The target is a GIY-YIG nuclease family protein from Bacteroidota. Its site spans a β-strand, a helical region bearing basic and aromatic side chains, and the loop at the end of the chain. The binder is an antibody Fv made of VH and VL.

Target sequence: MYFAYVIQCINFPDYFYKGHCENLEVRLKQHNSLKTKSNKHYAPFRIVYFEPFDTRDQAILKEKYWKTGAGRRYLQKILITVP

Starting design: VH: QVQLQQSGPELVRPGASVKMSCKASGYTFTDHLMHWVKQRPGQALEWIGMIDPEDGEITLNQKFRGKATLNVDKSSNTAYMQLSSLTSEDSAVYYCARARIGFDYWGQGTTLTVSS VL: DIQMTQSPASLSASVGETVTITCRASENNVIGLTWYQQKQGKSPQLLVYNGYNLAEGVPSRFSGSGSGTQFSLKINSLQPEDFGGYFCQHMYGGVWTFGGGTKLEVK

Predicted structure:
Amino acid sequence: MYFAYVIQCINFPDYFYKGHCENLEVRLKQHNSLKTKSNKHYAPFRIVYFEPFDTRDQAILKEKYWKTGAGRRYLQKILITVP
Amino acid sequence: QVQLQQSGPELVRPGASVKMSCKASGYTFTDHLMHWVKQRPGQALEWIGMIDPEDGEITLNQKFRGKATLNVDKSSNTAYMQLSSLTSEDSAVYYCARARIGFDYWGQGTTLTVSS
Amino acid sequence: DIQMTQSPASLSASVGETVTITCRASENNVIGLTWYQQKQGKSPQLLVYNGYNLAEGVPSRFSGSGSGTQFSLKINSLQPEDFGGYFCQHMYGGVWTFGGGTKLEVK
């Protein structure tokens, strides 16, 4: 089971990150670790959206879609229920 | 003002299919996802799926795969849902709802009765 | 699969009382916790979105709270128009799930 996901910075709610993983809980803990230099200024994060997939390639493809203009507009329609 | 006007009640036989509509007005149709929700009498709301009117991207509840088909017609600002292979378990009120900040506008509902 | 348990299923109260309705999720990563009111024979109406925010026109006697797996809707000083149905909603894994509902009746 693979996932494409979107996380939001709790303290800076306009900051979002898109990724893929095999385990959402583990990946979220990695993002929320104070030892992660790339995310240190933006932790903590919360998961605001994800979709499950049978294959890694499907999850990667969805992540790539969400990083396009059309995909961003799609997520904005979903994430409008989240500030 | 935003309005979602749904098609009228349907009485159909088991095994048939039905197509119901949800006409949107008062906002830019392609700016918001359209959701579909089932409610059997006296029971909870159940999410069926959503469609992006901009490009037709669909997400369905797994329970409704093979049961529900979602479409839009951008030229008429109308969303459609087709339900196939109807059984008595499909008898319910069906709502369309716009998502913006939660499901902030709902249609009036379409009552489906599947009579054996 | 994620389950939403809304409680109580039925609640009797008098005008002026304060009531609390709860929703509990079976998983910790619930997203977009939302509350709706549904009057008999009517479509649902949005009350609270994103856990805490009141929808336009909703009186301040309504409030949402909670985090993790436990969320509540509180109605302070009930008014006659507050009797009816209430539903919570969240999203998990691209699937939107409603709670079982609470019927708030006049005592």
């Amino acid at each position: 089971m693979y996932f494409a996901y979107v996380i939001q910075c709790i303290n800076f709610p306009d900051y979002f990150y898109k990724g893929h993983c095999e385990n959402l809980e583990v990946r979220l803990k990695q993002h929320n670790s104070l030892k992660t230099k790339s995310n240190k200024h933006y932790a903590p994060f919360r998961i605001v959206y994800f979709e499950p997939f049978d294959t890694r390639d499907q999850a990667i493809l969805k992540e790539k879609y969400w990083k396009t203009g059309a995909g961003r507009r799609y997520l904005q329609k979903i994430l409008i229920t989240v500030p | 003002q935003v309005q979602l006007q749904q098609s009228g009640p349907e009485l159909v036989r088991p095994g048939a299919s039905v197509k119901m509509s949800c006409k949107a007005s008062g906002y830019t149709f392609t700016d918001h996802l359209m959701h579909w929700v089932k409610q059997r009498p006296g029971q909870a709301l159940e999410w069926i799926g959503m469609i992006d009117p901009e490009d037709g991207e669909i997400t369905l509840n797994q329970k409704f795969r093979g049961k529900a088909t979602l479409n839009v017609d951008k030229s008429s600002n109308t969303a459609y849902m087709q339900l196939s292979s109807l059984t008595s378990e499909d008898s319910a009120v069906y709502y369309c709802a716009r998502a913006r900040i939660g499901f902030d506008y709902w249609g009036q509902g379409t009552t489906l009765t599947v009579s054996s | 699969d994620i389950q939403m348990t809304q409680s109580p299923a039925s609640l009797s109260a008098s005008v002026g009382e304060t009531v609390t309705i709860t929703c509990r999720a079976s998983e910790n990563n619930v997203i977009g916790l939302t509350w709706y009111q549904q009057k008999q024979g009517k479509s649902p109406q949005l009350l609270v979105y994103n856990g805490y925010n009141l929808a336009e026109g909703v009186p301040s006697r309504f409030s949402g709270s909670g985090s993790g797996t436990q969320f509540s809707l509180k109605i302070n000083s009930l008014q006659p128009e507050d009797f009816g149905g209430y539903f919570c909603q969240h999203m998990y894994g691209g699937v939107w799930t409603f709670g079982g509902g609470t019927k708030l009746e006049v005592k």

Numbering is sequential along each chain and follows no antibody scheme. All structures are models, and the effects on binding are computed estimates that no experiment has tested.

At the start, VH Asp52, Glu54 and Glu57 form salt bridges with a basic patch of target Lys62, Arg73 and Lys77. VH Leu33, VH Met50 and VL Trp96 gather around target Ile78, while VL Ile31, Met91 and Tyr92 lie along the strand.

## Step 1: Both CDR3 loops

VH Gly102Thr together with VL Tyr92Arg is predicted to weaken binding relative to the starting design. The glycine has no steady partner, but the tyrosine rests against target Phe50. Trading its ring for a flexible, charged side chain plausibly costs that packing, although the variant cannot be placed reliably and either change could be responsible.

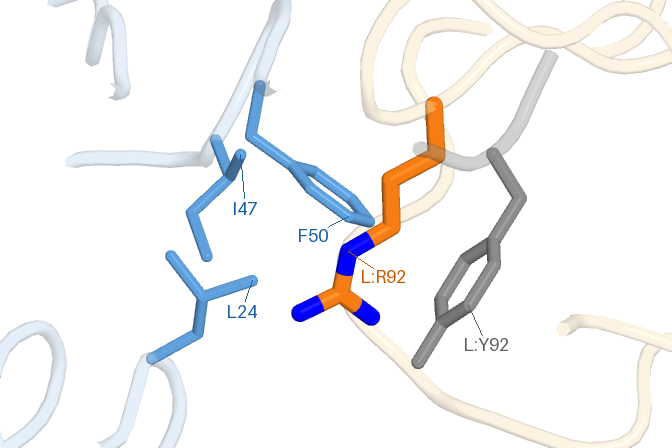
VL Tyr92Arg, overlaid on the earlier pose near target Leu24, Ile47 and Phe50, with the old side chain gray, the new one orange and target residues blue. Dashes in these pictures mark polar contacts in a single prediction; a bond that most other predictions lack is treated as absent in the text.

## Step 2: A glycine in CDR-L3

With VL Gly93Ser alone, computed binding goes down. Gly93 grazes target Phe50, Glu51 and Pro52, and the serine variant has no dependable pose. There may be little room beside the strand, or the loop may need a backbone shape that glycine adopts most easily.

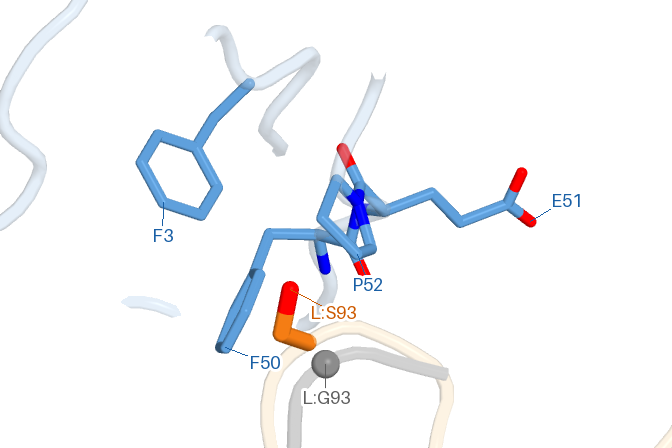
VL Gly93Ser, overlaid on the earlier pose beside target Phe3, Phe50, Glu51 and Pro52.

## Step 3: CDR-H1 and CDR-L3

The combination of VH Asp31Thr, VH Leu33Thr and VL Tyr92Gly comes out behind in the prediction. Asp31 only brushes target Lys77, whereas Leu33 lies against Lys77 and Ile78, and Tyr92 against Phe50. Shrinking the latter two binder residues probably removes nonpolar contact in separate places, though the new arrangement is uncertain.

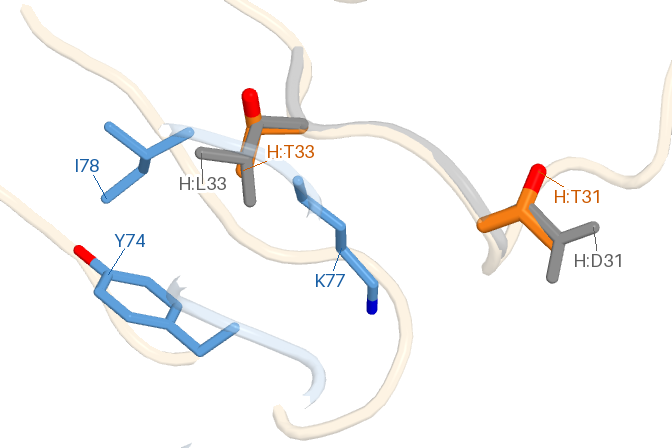
VH Leu33Thr and Asp31Thr, overlaid on the earlier pose with target Tyr74, Lys77 and Ile78.

## Step 4: Branched side chains in CDR-L3

VL Tyr92Val and Gly93Ile, made together, are expected to hurt. They replace the ring on target Phe50 and the neighboring glycine with β-branched residues, which put bulk close to the backbone. The loop may then fit the strand poorly, but no trustworthy pose confirms this. The starting design remains the running best.

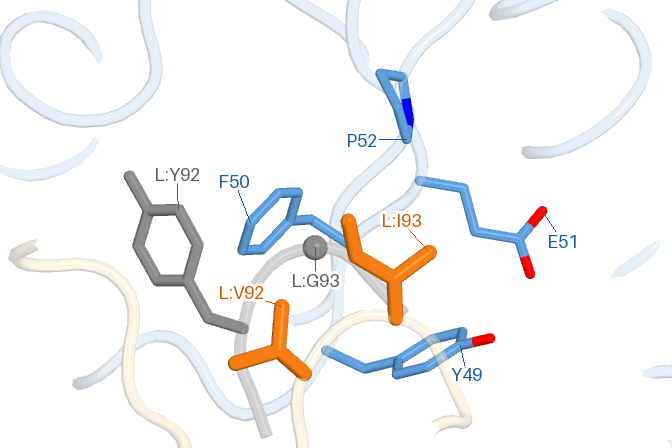
VL Gly93Ile and Tyr92Val with target Tyr49, Phe50, Glu51 and Pro52.

## Step 5: Acid to amide in CDR-H2

With VH Glu57Gln, computed binding goes up sharply. The glutamate forms a salt bridge with target Lys62, while the glutamine instead settles against target Tyr65 and Tyr74.

The two side chains are nearly the same size, which points to charge as the cause. An exposed salt bridge often yields little net energy, and a neutral amide is easier than a carboxylate to withdraw from water and lay against aromatic rings. This variant becomes the running best.

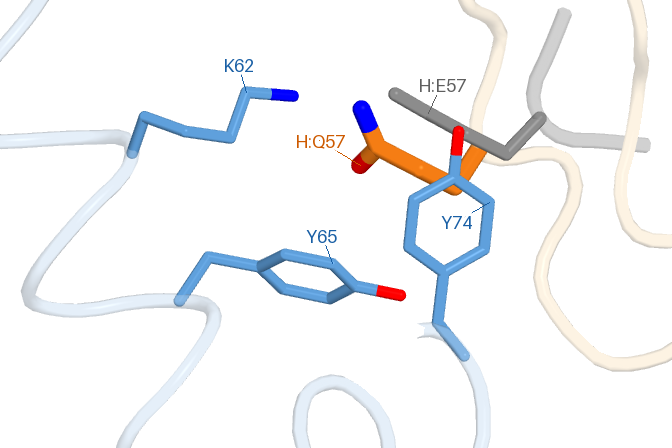
VH Glu57Gln with target Lys62, Tyr65 and Tyr74.

## Step 6: A ring in CDR-L1

VL Gly32Phe leaves computed binding about level. A glancing contact with target Thr81 gives way to an equally light one with Ile78, so the ring appears to be accommodated without burying much surface. The change is not kept.

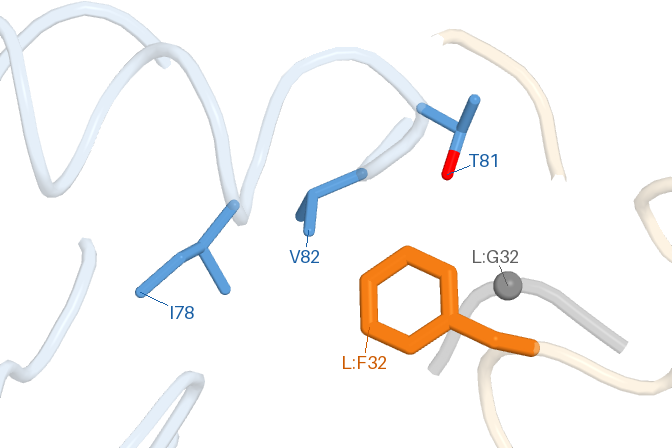
VL Gly32Phe with target Ile78, Thr81 and Val82.

## Step 7: Aromatic to aliphatic in CDR-L3

For VL Tyr92Leu, the predicted effect is strongly negative. Leucine still meets target Phe50, but target Tyr74 loses both its packing with VH Gln57 and a hydrogen bond from VH Thr59. A flat ring at VL position 92 may therefore help set the angle of the whole Fv, with consequences for contacts made by the other chain.

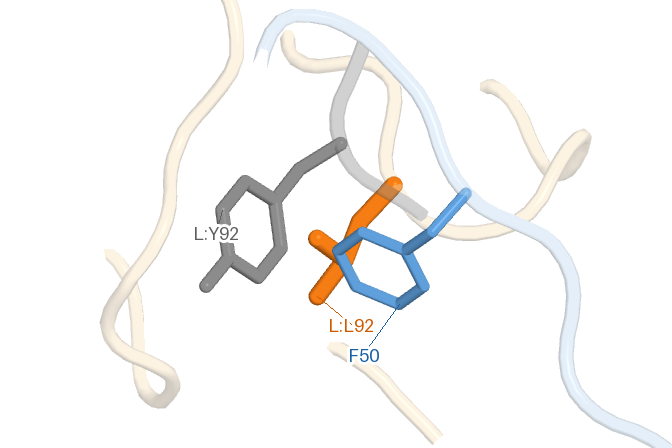
VL Tyr92Leu with target Phe50.

## Step 8: CDR-H2 and CDR-L3

Together, VH Asp52Phe, VH Gln57Arg and VL Gly93Ser are predicted to weaken binding greatly. In the running best, Asp52 lies against target Tyr74 and pairs with Lys77, and Gln57 touches Tyr65 and Tyr74. Removing an acid and adding a base probably suits this positive surface badly, and the serine is already unfavorable by itself in step 2. The variant's pose is unresolved, and the three effects cannot be separated.

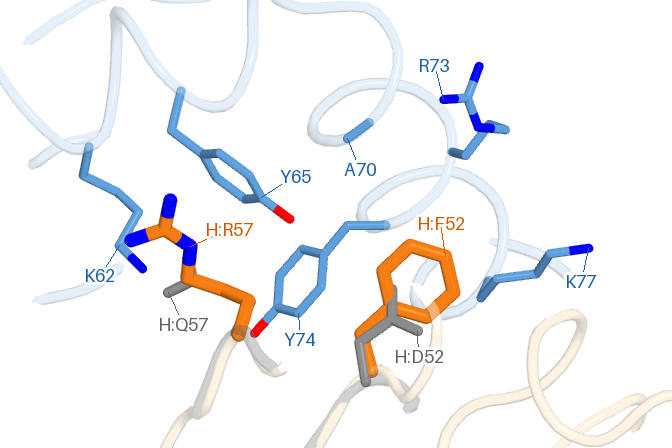
VH Asp52Phe and Gln57Arg with target Lys62, Tyr65, Ala70, Arg73, Tyr74 and Lys77.

## Step 9: Nonpolar additions in CDR-H3 and CDR-L1

The pair VH Ala99Leu and VL Gly32Ala comes out ahead in the prediction. Beforehand, Ala99 has no lasting target contact and Gly32 only skims target Thr81. Afterward, both new side chains pack against that threonine in the target's terminal loop. Threonine offers a methyl group as well as a hydroxyl, so added nonpolar surface plausibly fits it well. Neither change is tested alone, and both enter the running best.

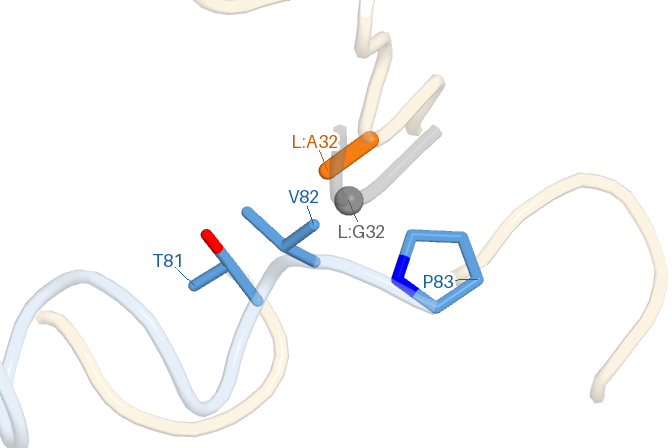
VL Gly32Ala with target Thr81, Val82 and Pro83.

## Step 10: An isomer in CDR-H3

VH Leu99Ile is expected to hurt. Isoleucine keeps the contact with target Thr81, but VH Met50 parts from target Ile78. Since the two isomers have about the same volume, the likely cause is shape: a branch nearer the backbone may disturb the surrounding packing.

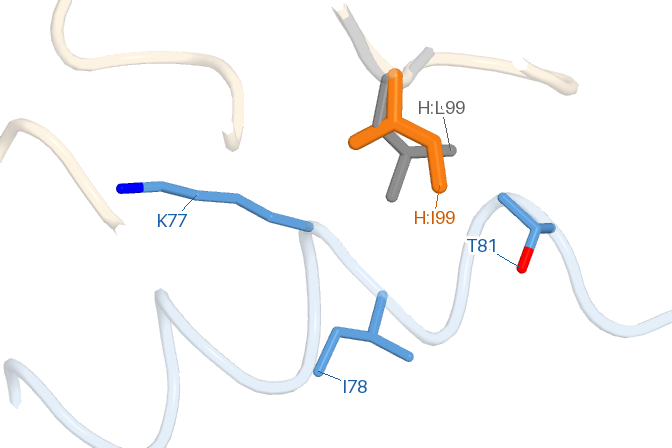
VH Leu99Ile with target Lys77, Ile78 and Thr81.

## Step 11: CDR-H3, CDR-L1 and CDR-L2

VH Ile101Lys, VL Ala32Phe and VL Asn53Ile are jointly predicted to strengthen binding. Lys101 packs against target Thr81, which the isoleucine hardly reaches in the running best. VL position 32 shifts its contact from Thr81 to the hydrophobic Leu79, a natural partner for a phenyl ring. VL position 53 has no steady contact before or after.

Their neighbors rearrange too. The framework residue VL Tyr49 now leans on target Thr81, and VL Asn50 forms hydrogen bonds to that threonine and its backbone. These gains apparently outweigh the loss of VH Met50 from target Ile78 and of VH Leu99 from Thr81. Phenylalanine at VL position 32 makes no clear difference in step 6, so any benefit from it probably depends on its surroundings. All three changes are carried forward.

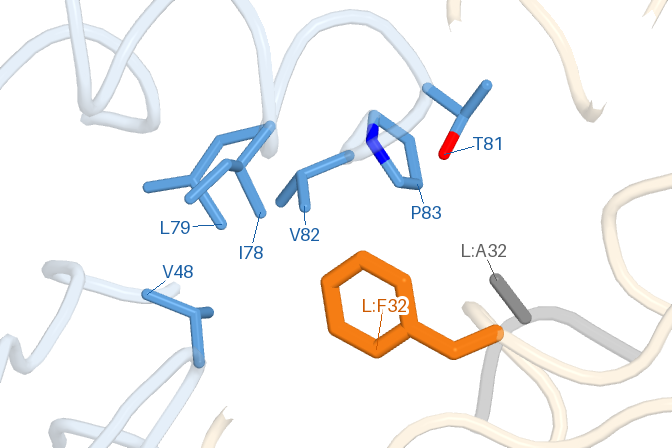
VL Ala32Phe with target Val48, Ile78, Leu79, Thr81, Val82 and Pro83.

## Step 12: VL loops and framework

With VL Ile31Ser, Tyr49Leu and Gly93Val, computed binding goes down steeply. Ile31 packs against target Val82 and VL Tyr49 against Thr81, and neither replacement holds a steady contact. Val93 merely brushes target Tyr49 and Phe50.

Elsewhere, VL Asn50 loses a hydrogen bond to target Thr81, VL Met91 leaves target Tyr49, and VL Phe32 slips from Leu79 to Val82. New contacts between VH Thr59 and target Glu51 do not compensate for what looks like a general loosening of VL.

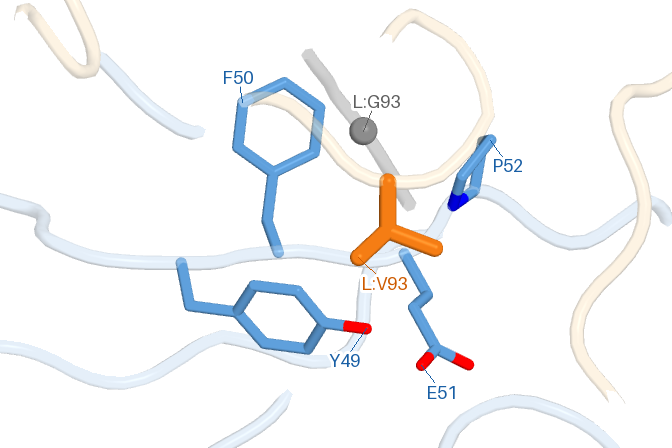
VL Gly93Val with target Tyr49, Phe50, Glu51 and Pro52.

## Step 13: A hydroxyl in CDR-L1

The predicted effect of VL Phe32Ser is negative. Serine gives up the packing against target Leu79 for a hydrogen bond to the backbone of Thr81. Earlier contacts return for VH Met50, VH Leu99 and VL Ile31, but target Thr81 loses its packing with VH Lys101 and VL Tyr49, as well as its backbone bond to VL Asn50. This suggests that the ring supports the wider arrangement around the terminal loop.

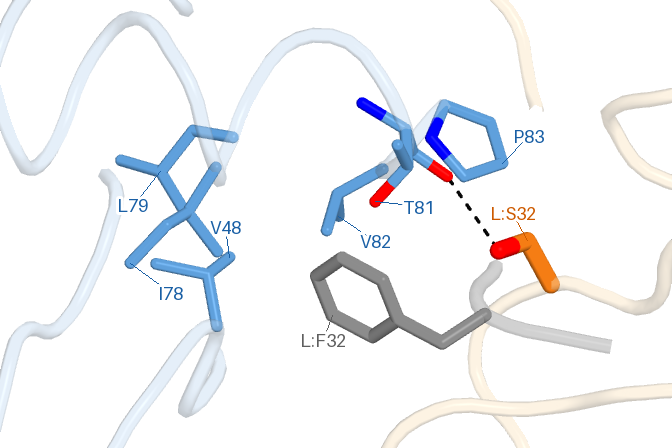
VL Phe32Ser with target Val48, Ile78, Leu79, Thr81, Val82 and Pro83.

## Step 14: Charged residues in CDR-H3 and CDR-L1

VH Arg100Lys combined with VL Phe32Glu comes out far behind in the prediction. The lysine loses the arginine's faint contact with target Ile80 and Thr81. The glutamate lies against Ile80 rather than Leu79, placing a charge beside a hydrocarbon side chain, which is probably costly. Although VH Leu99 gains target Ile78, VH Lys101 leaves Thr81, and VH Gln57 and Thr59 release Tyr74. The share due to each change is unknown.

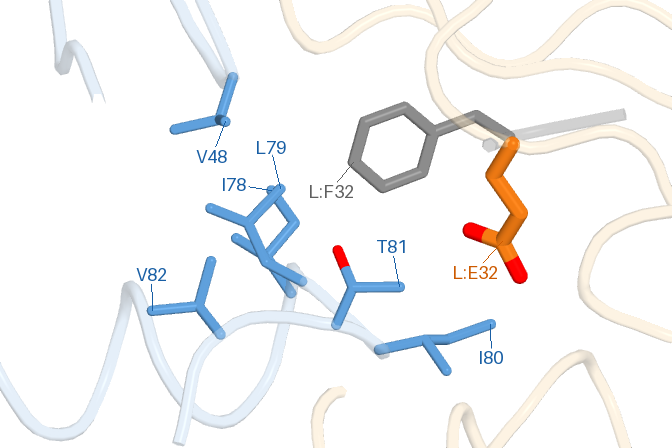
VL Phe32Glu with target Val48, Ile78, Leu79, Ile80, Thr81 and Val82.

## Step 15: A different ring in CDR-L3

VL Tyr92His makes no appreciable difference to predicted binding. Histidine rests on target Phe50 as tyrosine does. Set beside the leucine of step 7, this suggests that a flat aromatic shape matters more here than hydrophobicity alone. The running best keeps its tyrosine.

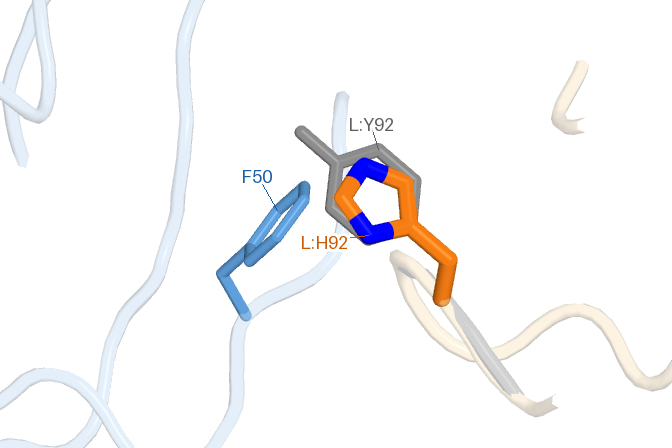
VL Tyr92His with target Phe50.

## The resulting design

The overall best is the design from step 11, which is predicted to bind far more strongly than the starting Fv. It carries VH Glu57Gln, Ala99Leu and Ile101Lys, with VL Gly32Phe (by way of alanine) and Asn53Ile, and its interface is modeled with confidence.

Final design: VH: QVQLQQSGPELVRPGASVKMSCKASGYTFTDHLMHWVKQRPGQALEWIGMIDPEDGQITLNQKFRGKATLNVDKSSNTAYMQLSSLTSEDSAVYYCARLRKGFDYWGQGTTLTVSS VL: DIQMTQSPASLSASVGETVTITCRASENNVIFLTWYQQKQGKSPQLLVYNGYILAEGVPSRFSGSGSGTQFSLKINSLQPEDFGGYFCQHMYGGVWTFGGGTKLEVK

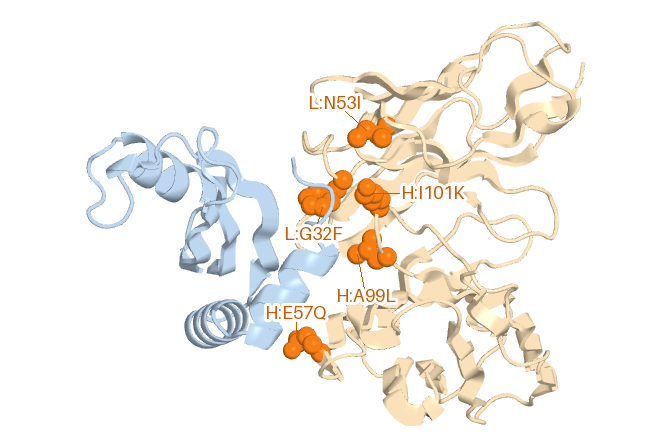
The whole final complex, with the target pale blue, the binder pale orange and side chains that differ from the start as orange spheres.

## What this target wants

At the helical region, the predictions favor a mixture of acidic and neutral side chains. VH Asp52 and Glu54 pair with target Lys77, Glu54 also with Arg73, and VH Leu33 covers Tyr74, Lys77 and Ile78. The clearest preference is for neutral glutamine at VH position 57, against target Tyr65 and Tyr74, which also form hydrogen bonds with VH Asp55 and Thr59, respectively.

Along the strand, they favor tyrosine or histidine at VL position 92 against target Phe50, followed by glycine. At the terminal loop, they favor VL Phe32 on Leu79 and VL Ile31 on Val82, with VH Lys101, VL Tyr49 and VL Asn50 surrounding Thr81, though only the phenylalanine among these is tested singly.

The models argue against removing the ring at VL position 92, adding a side chain at VL position 93, replacing VL Phe32 with a small polar or acidic residue, and exchanging VH Leu99 for isoleucine. Even a change that keeps its own contact can lower predicted binding, so each is best judged across the whole interface.